# Mutating a minibinder against an XRE family transcriptional regulator

The target was an XRE family transcriptional regulator, or one domain of it: MQTEDSQKVIKRFFEALRYLKDEKIIRGKQTFTRAHEINRWNMNTLEKDPSRDIFQAAWLTYLVNDYGVSATWLLTGRGDILLYKKDKSGTEGKK

The starting binder was: NPYEGMSPKEIEIEQLARPLDPLFLLRHNIRVNYLRPGSGAPPEVKELAAVIVKSINQTIDVLEAREKSLEEELAQ

A model of the two together, with the target as the first chain:
């Protein structure tokens, strides 16, 4: 049974996955589960019920190290979701 | 067995789509490390990185179109 604070972290984990998908950094949750050998049915179960004893702390580490998600945001909800969000690579790559 | 519980057509879709995950991640890493304004990469590296991303985008487009076609066949 996950504590209330753990469930909040788990919910932010799924918010981060949704954000990465919306930004087209990943195709979906399966990108993450394949890359890290996570059972996708367990992932779907956890998303529906964050109180389930399924989550592993390593999943947070993967988001931080491989996708640039802010550890502070994951743990507290404070700050920007990505460490490099303010970069303007989307200025159409002009020179 | 990564295909456990899948029909033959579902396996075909999975095999076609498997390269898409690393392509998305590679494109993202190239953008972050070489193309963002603060990356510090030399201009010639930025030019080549942009060409790579364009080629990845074209490959993704072709694979996703074929994947969609196969998914429509499966739904029939």
């Amino acid at each position: 049974m996950q504590t209330e604070d753990s469930q909040k972290v788990i919910k932010r984990f799924f918010e981060a996955l949704r954000y990465l998908k919306d930004e087209k950094i990943i195709r979906g949750k399966q990108t993450f589960t394949r890359a890290h050998e996570i059972n996708r049915w367990n992932m779907n179960t956890l998303e529906k019920d964050p109180s389930r004893d399924i989550f592993q702390a390593a999943w947070l580490t993967y988001l931080v190290n491989d996708y640039g998600v802010s550890a502070t945001w994951l743990l507290t909800g404070r700050g920007d979701i990505l460490l490099y969000k303010k970069d303007k690579s989307g200025t159409e790559g002009k020179k | 067995n990564p295909y456990e519980g899948m029909s033959p057509k579902e396996i075909e879709i999975e095999q076609l789509a498997r390269p898409l995950d690393p392509l998305f991640l590679l494109r993202h890493n190239i953008r972050v490390n070489y193309l963002r304004p603060g990356s510090g990469a030399p201009p010639e590296v930025k030019e080549l990185a942009a060409v790579i991303v364009k080629s990845i985008n074209q490959t993704i487009d072709v694979l996703e179109a074929r994947e969609k076609s196969l998914e429509e066949e499966l739904a029939q």

All structures and effects on binding described here were predicted by computer, and none was measured.

## 1. E67D

The first candidate shortened Glu67, on the binder's second helix, which formed a salt bridge with target Arg27. Predicted affinity was lower, and the starting design was retained. The candidate could not be placed reliably on the target. Aspartate keeps the charge but is one carbon shorter, so reach probably mattered here.

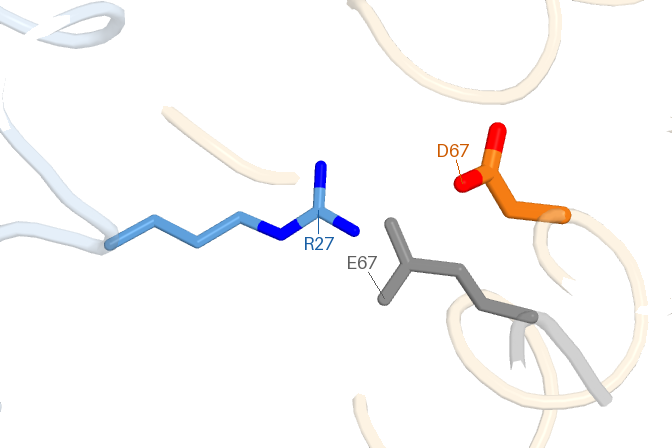
E67D beside target Arg27, with the old side chain in gray, the new one in orange and the target in blue. The close-ups each come from a single predicted structure, whose polar contacts are dashed; the description keeps to bonds found in a majority of the models.

## 2. E64R/E67S

Binder Glu64, about a helical turn from Glu67, also paired with target Arg27, and this candidate replaced both glutamates. It was expected to be a much weaker binder and was dropped. No dependable binding mode emerged. Removing the acids and putting a positive charge near the target's arginine plausibly turned attraction into repulsion.

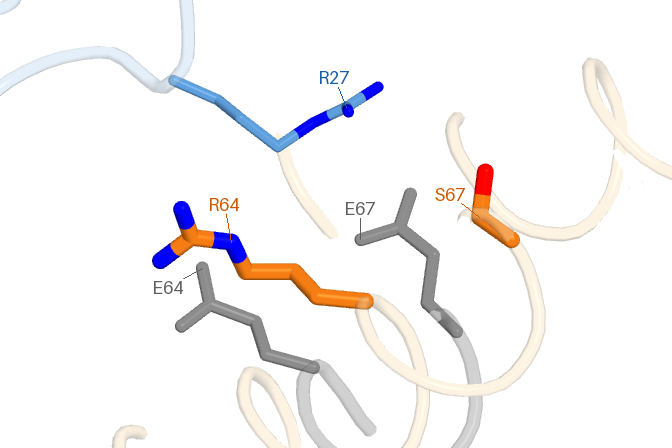
E64R/E67S shown with target Arg27.

## 3. F24K/H28Y/V32Y/E67K

On the binder's first helix, Phe24 lay against the target loop from Lys24 to Arg27, His28 against target Ile25, and Val32 against target Tyr84. All were mutated, along with Glu67, a partner of target Arg27. Predicted affinity was far lower, so the starting design stood. The new contacts were uncertain. Losing the phenylalanine ring, reversing a charge or crowding the interface with tyrosines could each have contributed.

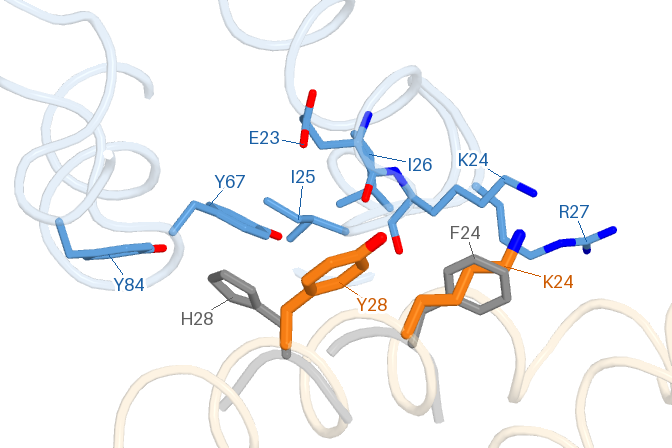
H28Y and F24K overlaid on the earlier pose, with target Glu23 to Arg27, Tyr67 and Tyr84.

## 4. L25F

Leu25, on the binder's first helix, rested against target Tyr67. With phenylalanine in its place, the candidate was expected to be a stronger binder and became the best design so far. The binder shifted on the target, and Phe25 contacted target Asp66 as well as Tyr67. The larger, flat ring probably covered this patch more fully than leucine had.

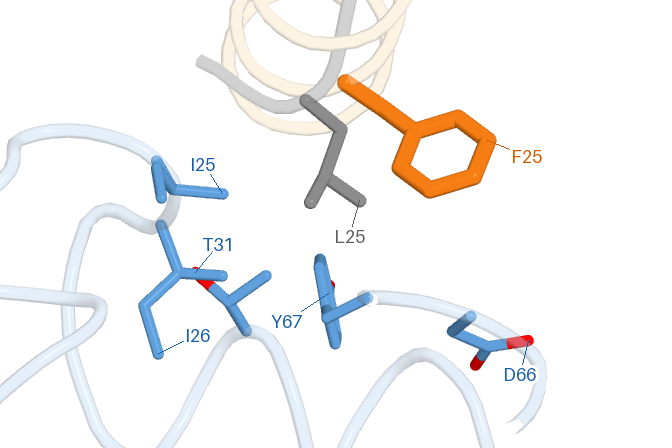
L25F among target Ile25, Ile26, Thr31, Asp66 and Tyr67.

## 5. E64I

This mutation exchanged binder Glu64, salt-bridged to target Arg27, for a hydrophobic residue. Predicted affinity was lower than with L25F alone, and the glutamate stayed. Ile64 made no lasting contact with the target, which suggested that the salt bridge had been given up with nothing in return.

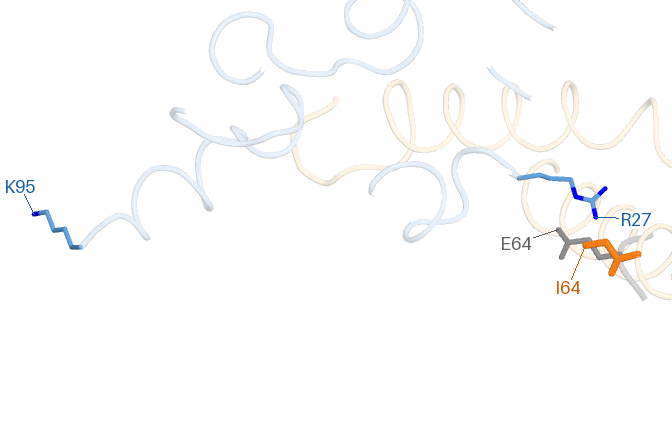
E64I shown with target Arg27 and Lys95.

## 6. R27E/E64S

The binder's own Arg27, on the first helix, hydrogen-bonded to the backbone of target Lys24 but sat near the like charge of target Lys95. It became glutamate, while Glu64, paired with target Arg27, became serine. The candidate was expected to be a far weaker binder and was discarded. Its placement was unreliable, but any relief of repulsion may have been outweighed by losing the hydrogen bond and the salt bridge.

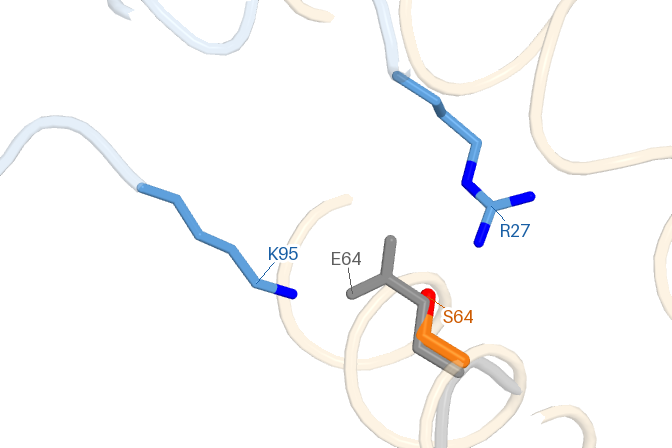
E64S overlaid on the earlier pose, with target Arg27 and Lys95.

## 7. R27E/R36K/D61K/E67W

Before these mutations, binder Arg27 bonded to the backbone of target Lys24, Arg36 in a binder loop leaned on target Tyr84, and Glu67 paired with target Arg27. Asp61, on the second helix, had no consistent partner. Predicted affinity was much lower, and none of the mutations was kept. No trustworthy pose was available to explain why, although R27E and the loss of Glu67 had each appeared in earlier setbacks.

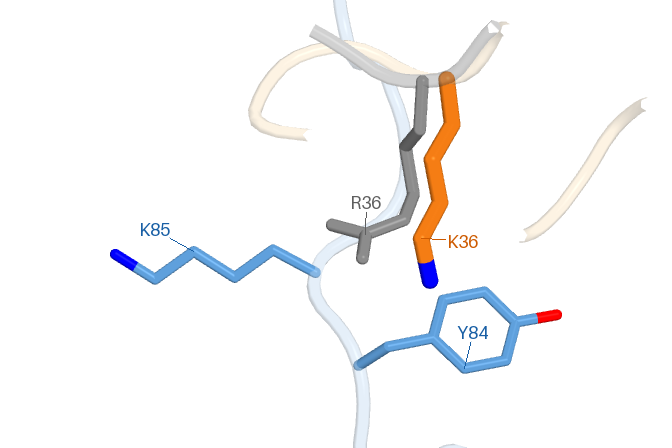
R36K overlaid on the earlier pose, with target Tyr84 and Lys85.

## 8. P2L/H28F

Pro2, in the binder's opening loop, had no regular contact with the target, whereas His28 by now touched target Ile25 and Tyr84. Replacing both gave higher predicted affinity, and the pair joined L25F in the best design so far.

Phe28 kept the histidine's contacts and added target Tyr67, while Leu2 remained outside the interface. A nonpolar ring probably suited these hydrophobic and aromatic neighbours better than histidine, though H28F was never tested alone.

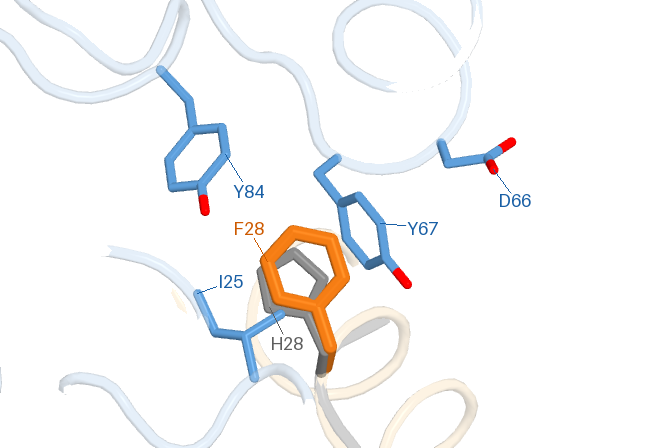
H28F among target Ile25, Asp66, Tyr67 and Tyr84.

## 9. N29Q/I52T

Neither Asn29, on the binder's first helix, nor Ile52, on its second, consistently touched the target. Mutating them left predicted affinity about the same, and the candidate was not adopted. The longer Gln29 just grazed target Asp66, apparently too lightly to matter, and Thr52 found no partner.

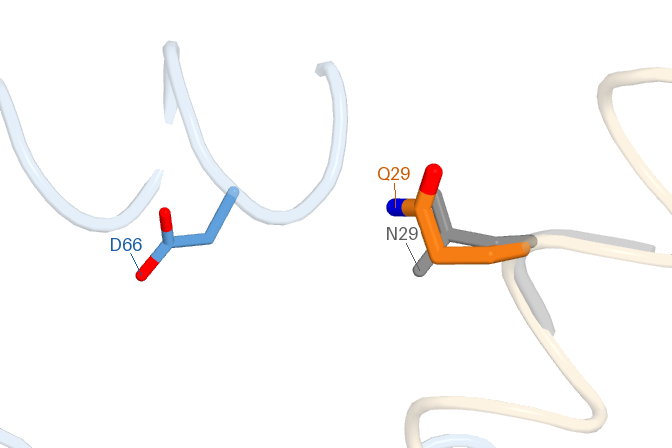
N29Q shown with target Asp66.

## 10. D61N/E64A

In the best design so far, binder Asp61 formed a salt bridge with target Lys95, as Glu64 did with target Arg27. The candidate that neutralized both was expected to be a much weaker binder and was set aside. Neither Asn61 nor Ala64 held a contact with the target. The likely cost was charge pairing lost without any new packing to compensate.

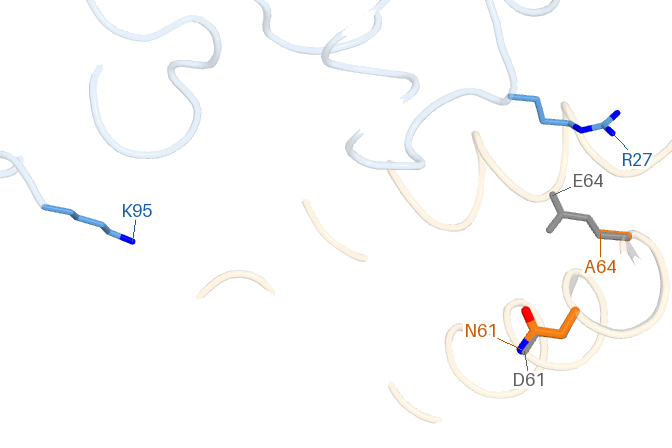
D61N/E64A shown with target Arg27 and Lys95.

## 11. P19T/N29Q/P37E/L48R

This candidate altered binder Pro19 and Asn29 on the first helix, Pro37 in a loop and Leu48 on the second helix, none of which then had a stable target contact. Predicted affinity was higher, and all four mutations were carried forward.

Among the new residues only Glu37 reached the target, brushing Asp87, while the unchanged binder Arg18 came to rest on target Arg34. These contacts did not clearly explain the gain. Proline tends to disrupt helices, so replacing Pro19 may have repositioned its neighbour Arg18, but no single mutation could be credited.

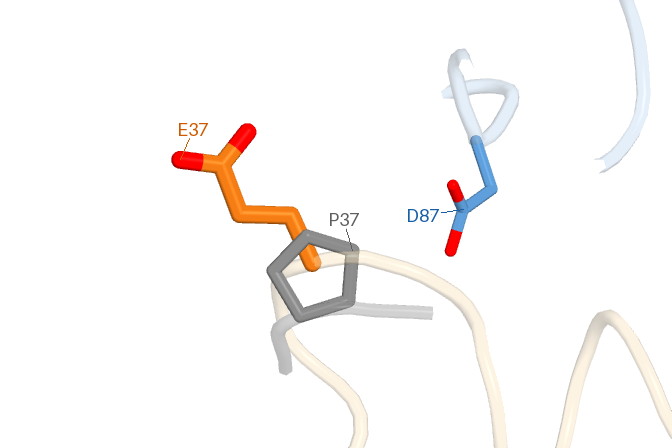
P37E shown with target Asp87.

## 12. V51S

Val51, on the binder's second helix, lay outside the interface and was changed to a small polar residue. Predicted affinity was essentially unchanged, so the best design so far stood. Ser51 did not engage the target either, which probably explained the lack of effect.

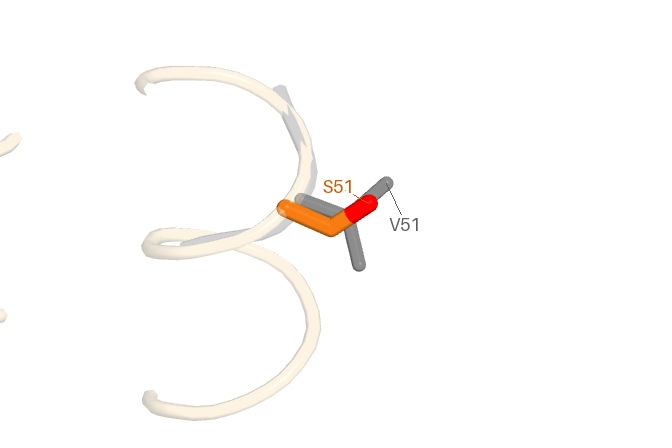
V51S, with no target residue near enough to be drawn.

## 13. V51S/I52T/E64L

Here mutations at binder Val51 and Ile52, both outside the interface, were combined with replacement of Glu64, still salt-bridged to target Arg27. The result was expected to be a stronger binder and became the best design so far.

Ser51 and Thr52 had no persistent target contacts, and Leu64 only skimmed target Arg27. V51S and I52T had each appeared in neutral candidates, which pointed toward E64L or a combined effect. Leucine fits helices better than the isoleucine tried earlier and offers more surface than alanine, but its faint contact did not account for the gain.

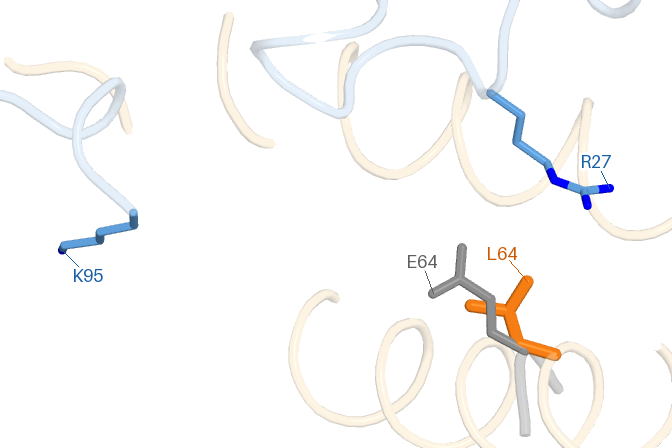
E64L shown with target Arg27 and Lys95.

## 14. D21Q/F28I

Asp21, on the binder's first helix, lay against target Thr31, hydrogen-bonded to it and formed a salt bridge with target Arg34. Binder Phe28 contacted target Ile25 and Tyr67. With both replaced, predicted affinity was far lower, and the candidate was rejected. Its position on the target was uncertain. Glutamine cannot form a salt bridge and isoleucine lacks a broad ring, so either mutation may have removed an anchor.

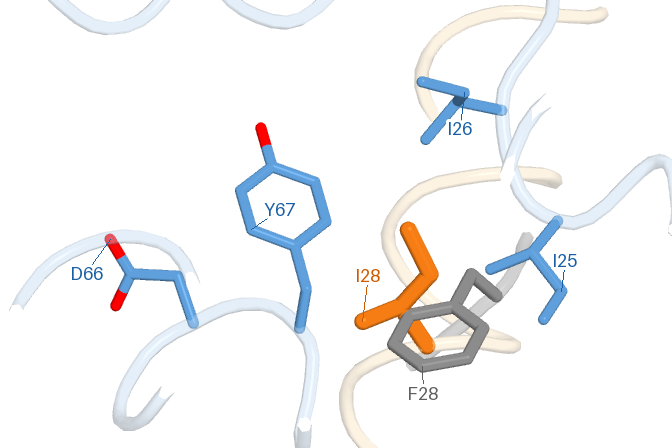
F28I among target Ile25, Ile26, Asp66 and Tyr67.

## 15. F25V/Q29F/V32L

Along the binder's first helix, Phe25 contacted target Asp66 and Tyr67, Gln29 had no settled partner, and Val32 met target Tyr84. Mutating all three produced what was expected to be a much weaker binder, which was not kept.

Val25 only grazed target Ile25 and Tyr67, Phe29 scarcely reached target Asp66, and Leu32 stayed on target Tyr84. The pose moved, separating binder Phe24 from target Lys24 and Ile26, and binder Phe28 from target Tyr67. One reading was that the ring at position 25 had helped to seat its aromatic neighbours.

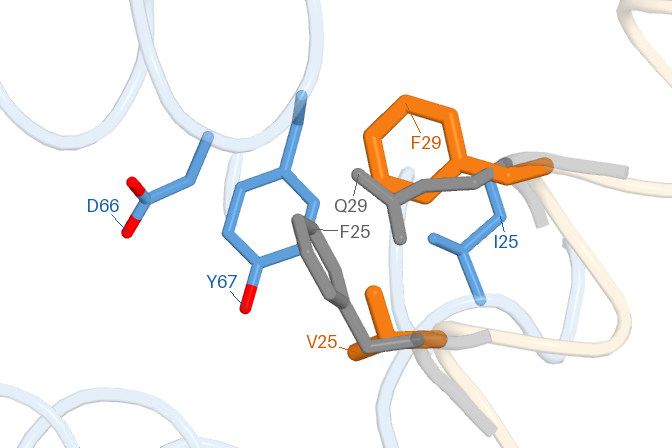
F25V and Q29F with target Ile25, Asp66 and Tyr67.

## 16. A17W/R18E/R36K/L64Y

On the binder's first helix, Ala17 lightly touched target Arg27 and Arg34, and Arg18 rested on that same Arg34. Binder Arg36 lay against target Tyr84, and Leu64 brushed target Arg27. Predicted affinity was far lower after these four were replaced, and the best design so far was retained.

Trp17 and Tyr64 both pressed against target Arg27, Lys36 remained on target Tyr84, and Glu18 hardly met target Arg34. New salt bridges joined binder Glu14 to target Arg34 and binder Asp21 to target Arg27, but binder Glu67 lost its own. The bulky rings may have drawn target Arg27 away from Glu67, although the contacts alone did not explain so large a drop.

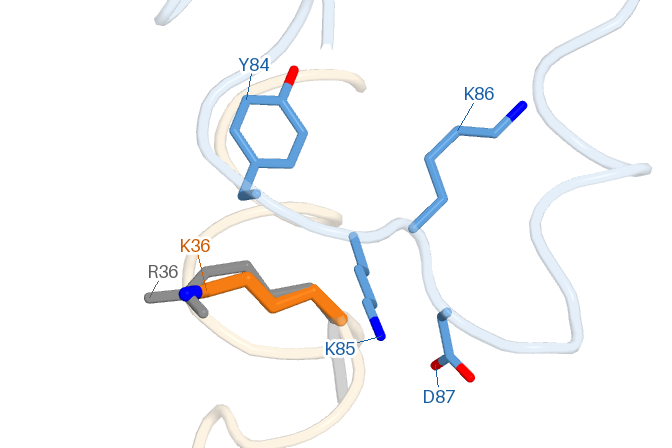
R36K with the earlier binder overlaid on the new pose, beside target Tyr84, Lys85, Lys86 and Asp87.

## The final design and what the predictions favored

Candidate 13 was the best overall and was expected to be a much stronger binder than the starting design. It carried P2L/P19T/L25F/H28F/N29Q/P37E/L48R/V51S/I52T/E64L, and its interface was modelled with confidence.

Its sequence was: NLYEGMSPKEIEIEQLARTLDPLFFLRFQIRVNYLREGSGAPPEVKERAASTVKSINQTIDVLLAREKSLEEELAQ

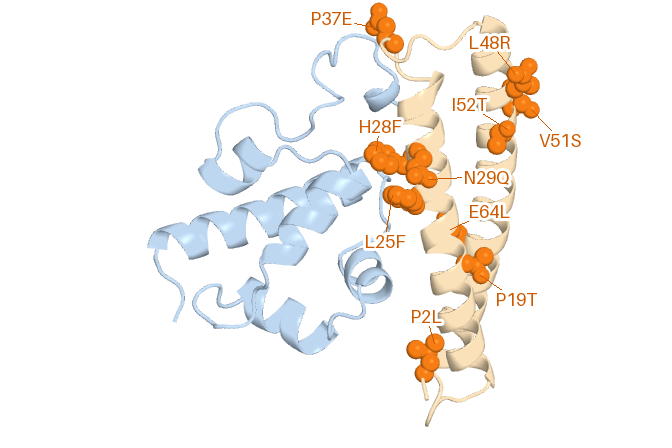
The final complex, with the target in pale blue, the binder in pale orange and side chains that differ from the start as orange spheres.

The predictions favored an aromatic face on the binder's first helix: Phe24 on target Lys24, Ile26 and Arg27, Phe25 on target Asp66 and Tyr67, and Phe28 on target Ile25 and Tyr67. Of these, only Phe25 was supported by a single mutation. Around that face, binder Arg18 lay on target Arg34, Leu20 on target Arg27, and Val32 and Arg36 on target Tyr84.

The favored polar residues were an aspartate at binder position 21 for target Thr31 and Arg34, an arginine at 27 for the backbone of target Lys24, and a glutamate, rather than the shorter aspartate, at 67 for target Arg27. Position 64 depended on context, since leucine appeared in an improved design while every other replacement came with lower predicted affinity.

The predictions disfavored candidates that removed the phenylalanine rings, altered Glu67, Asp21 or the binder's Arg27, or surrounded target Arg27 with positive charge or additional bulky rings. Most of those warnings came from combined mutations, so they applied more firmly to the combinations than to any one residue.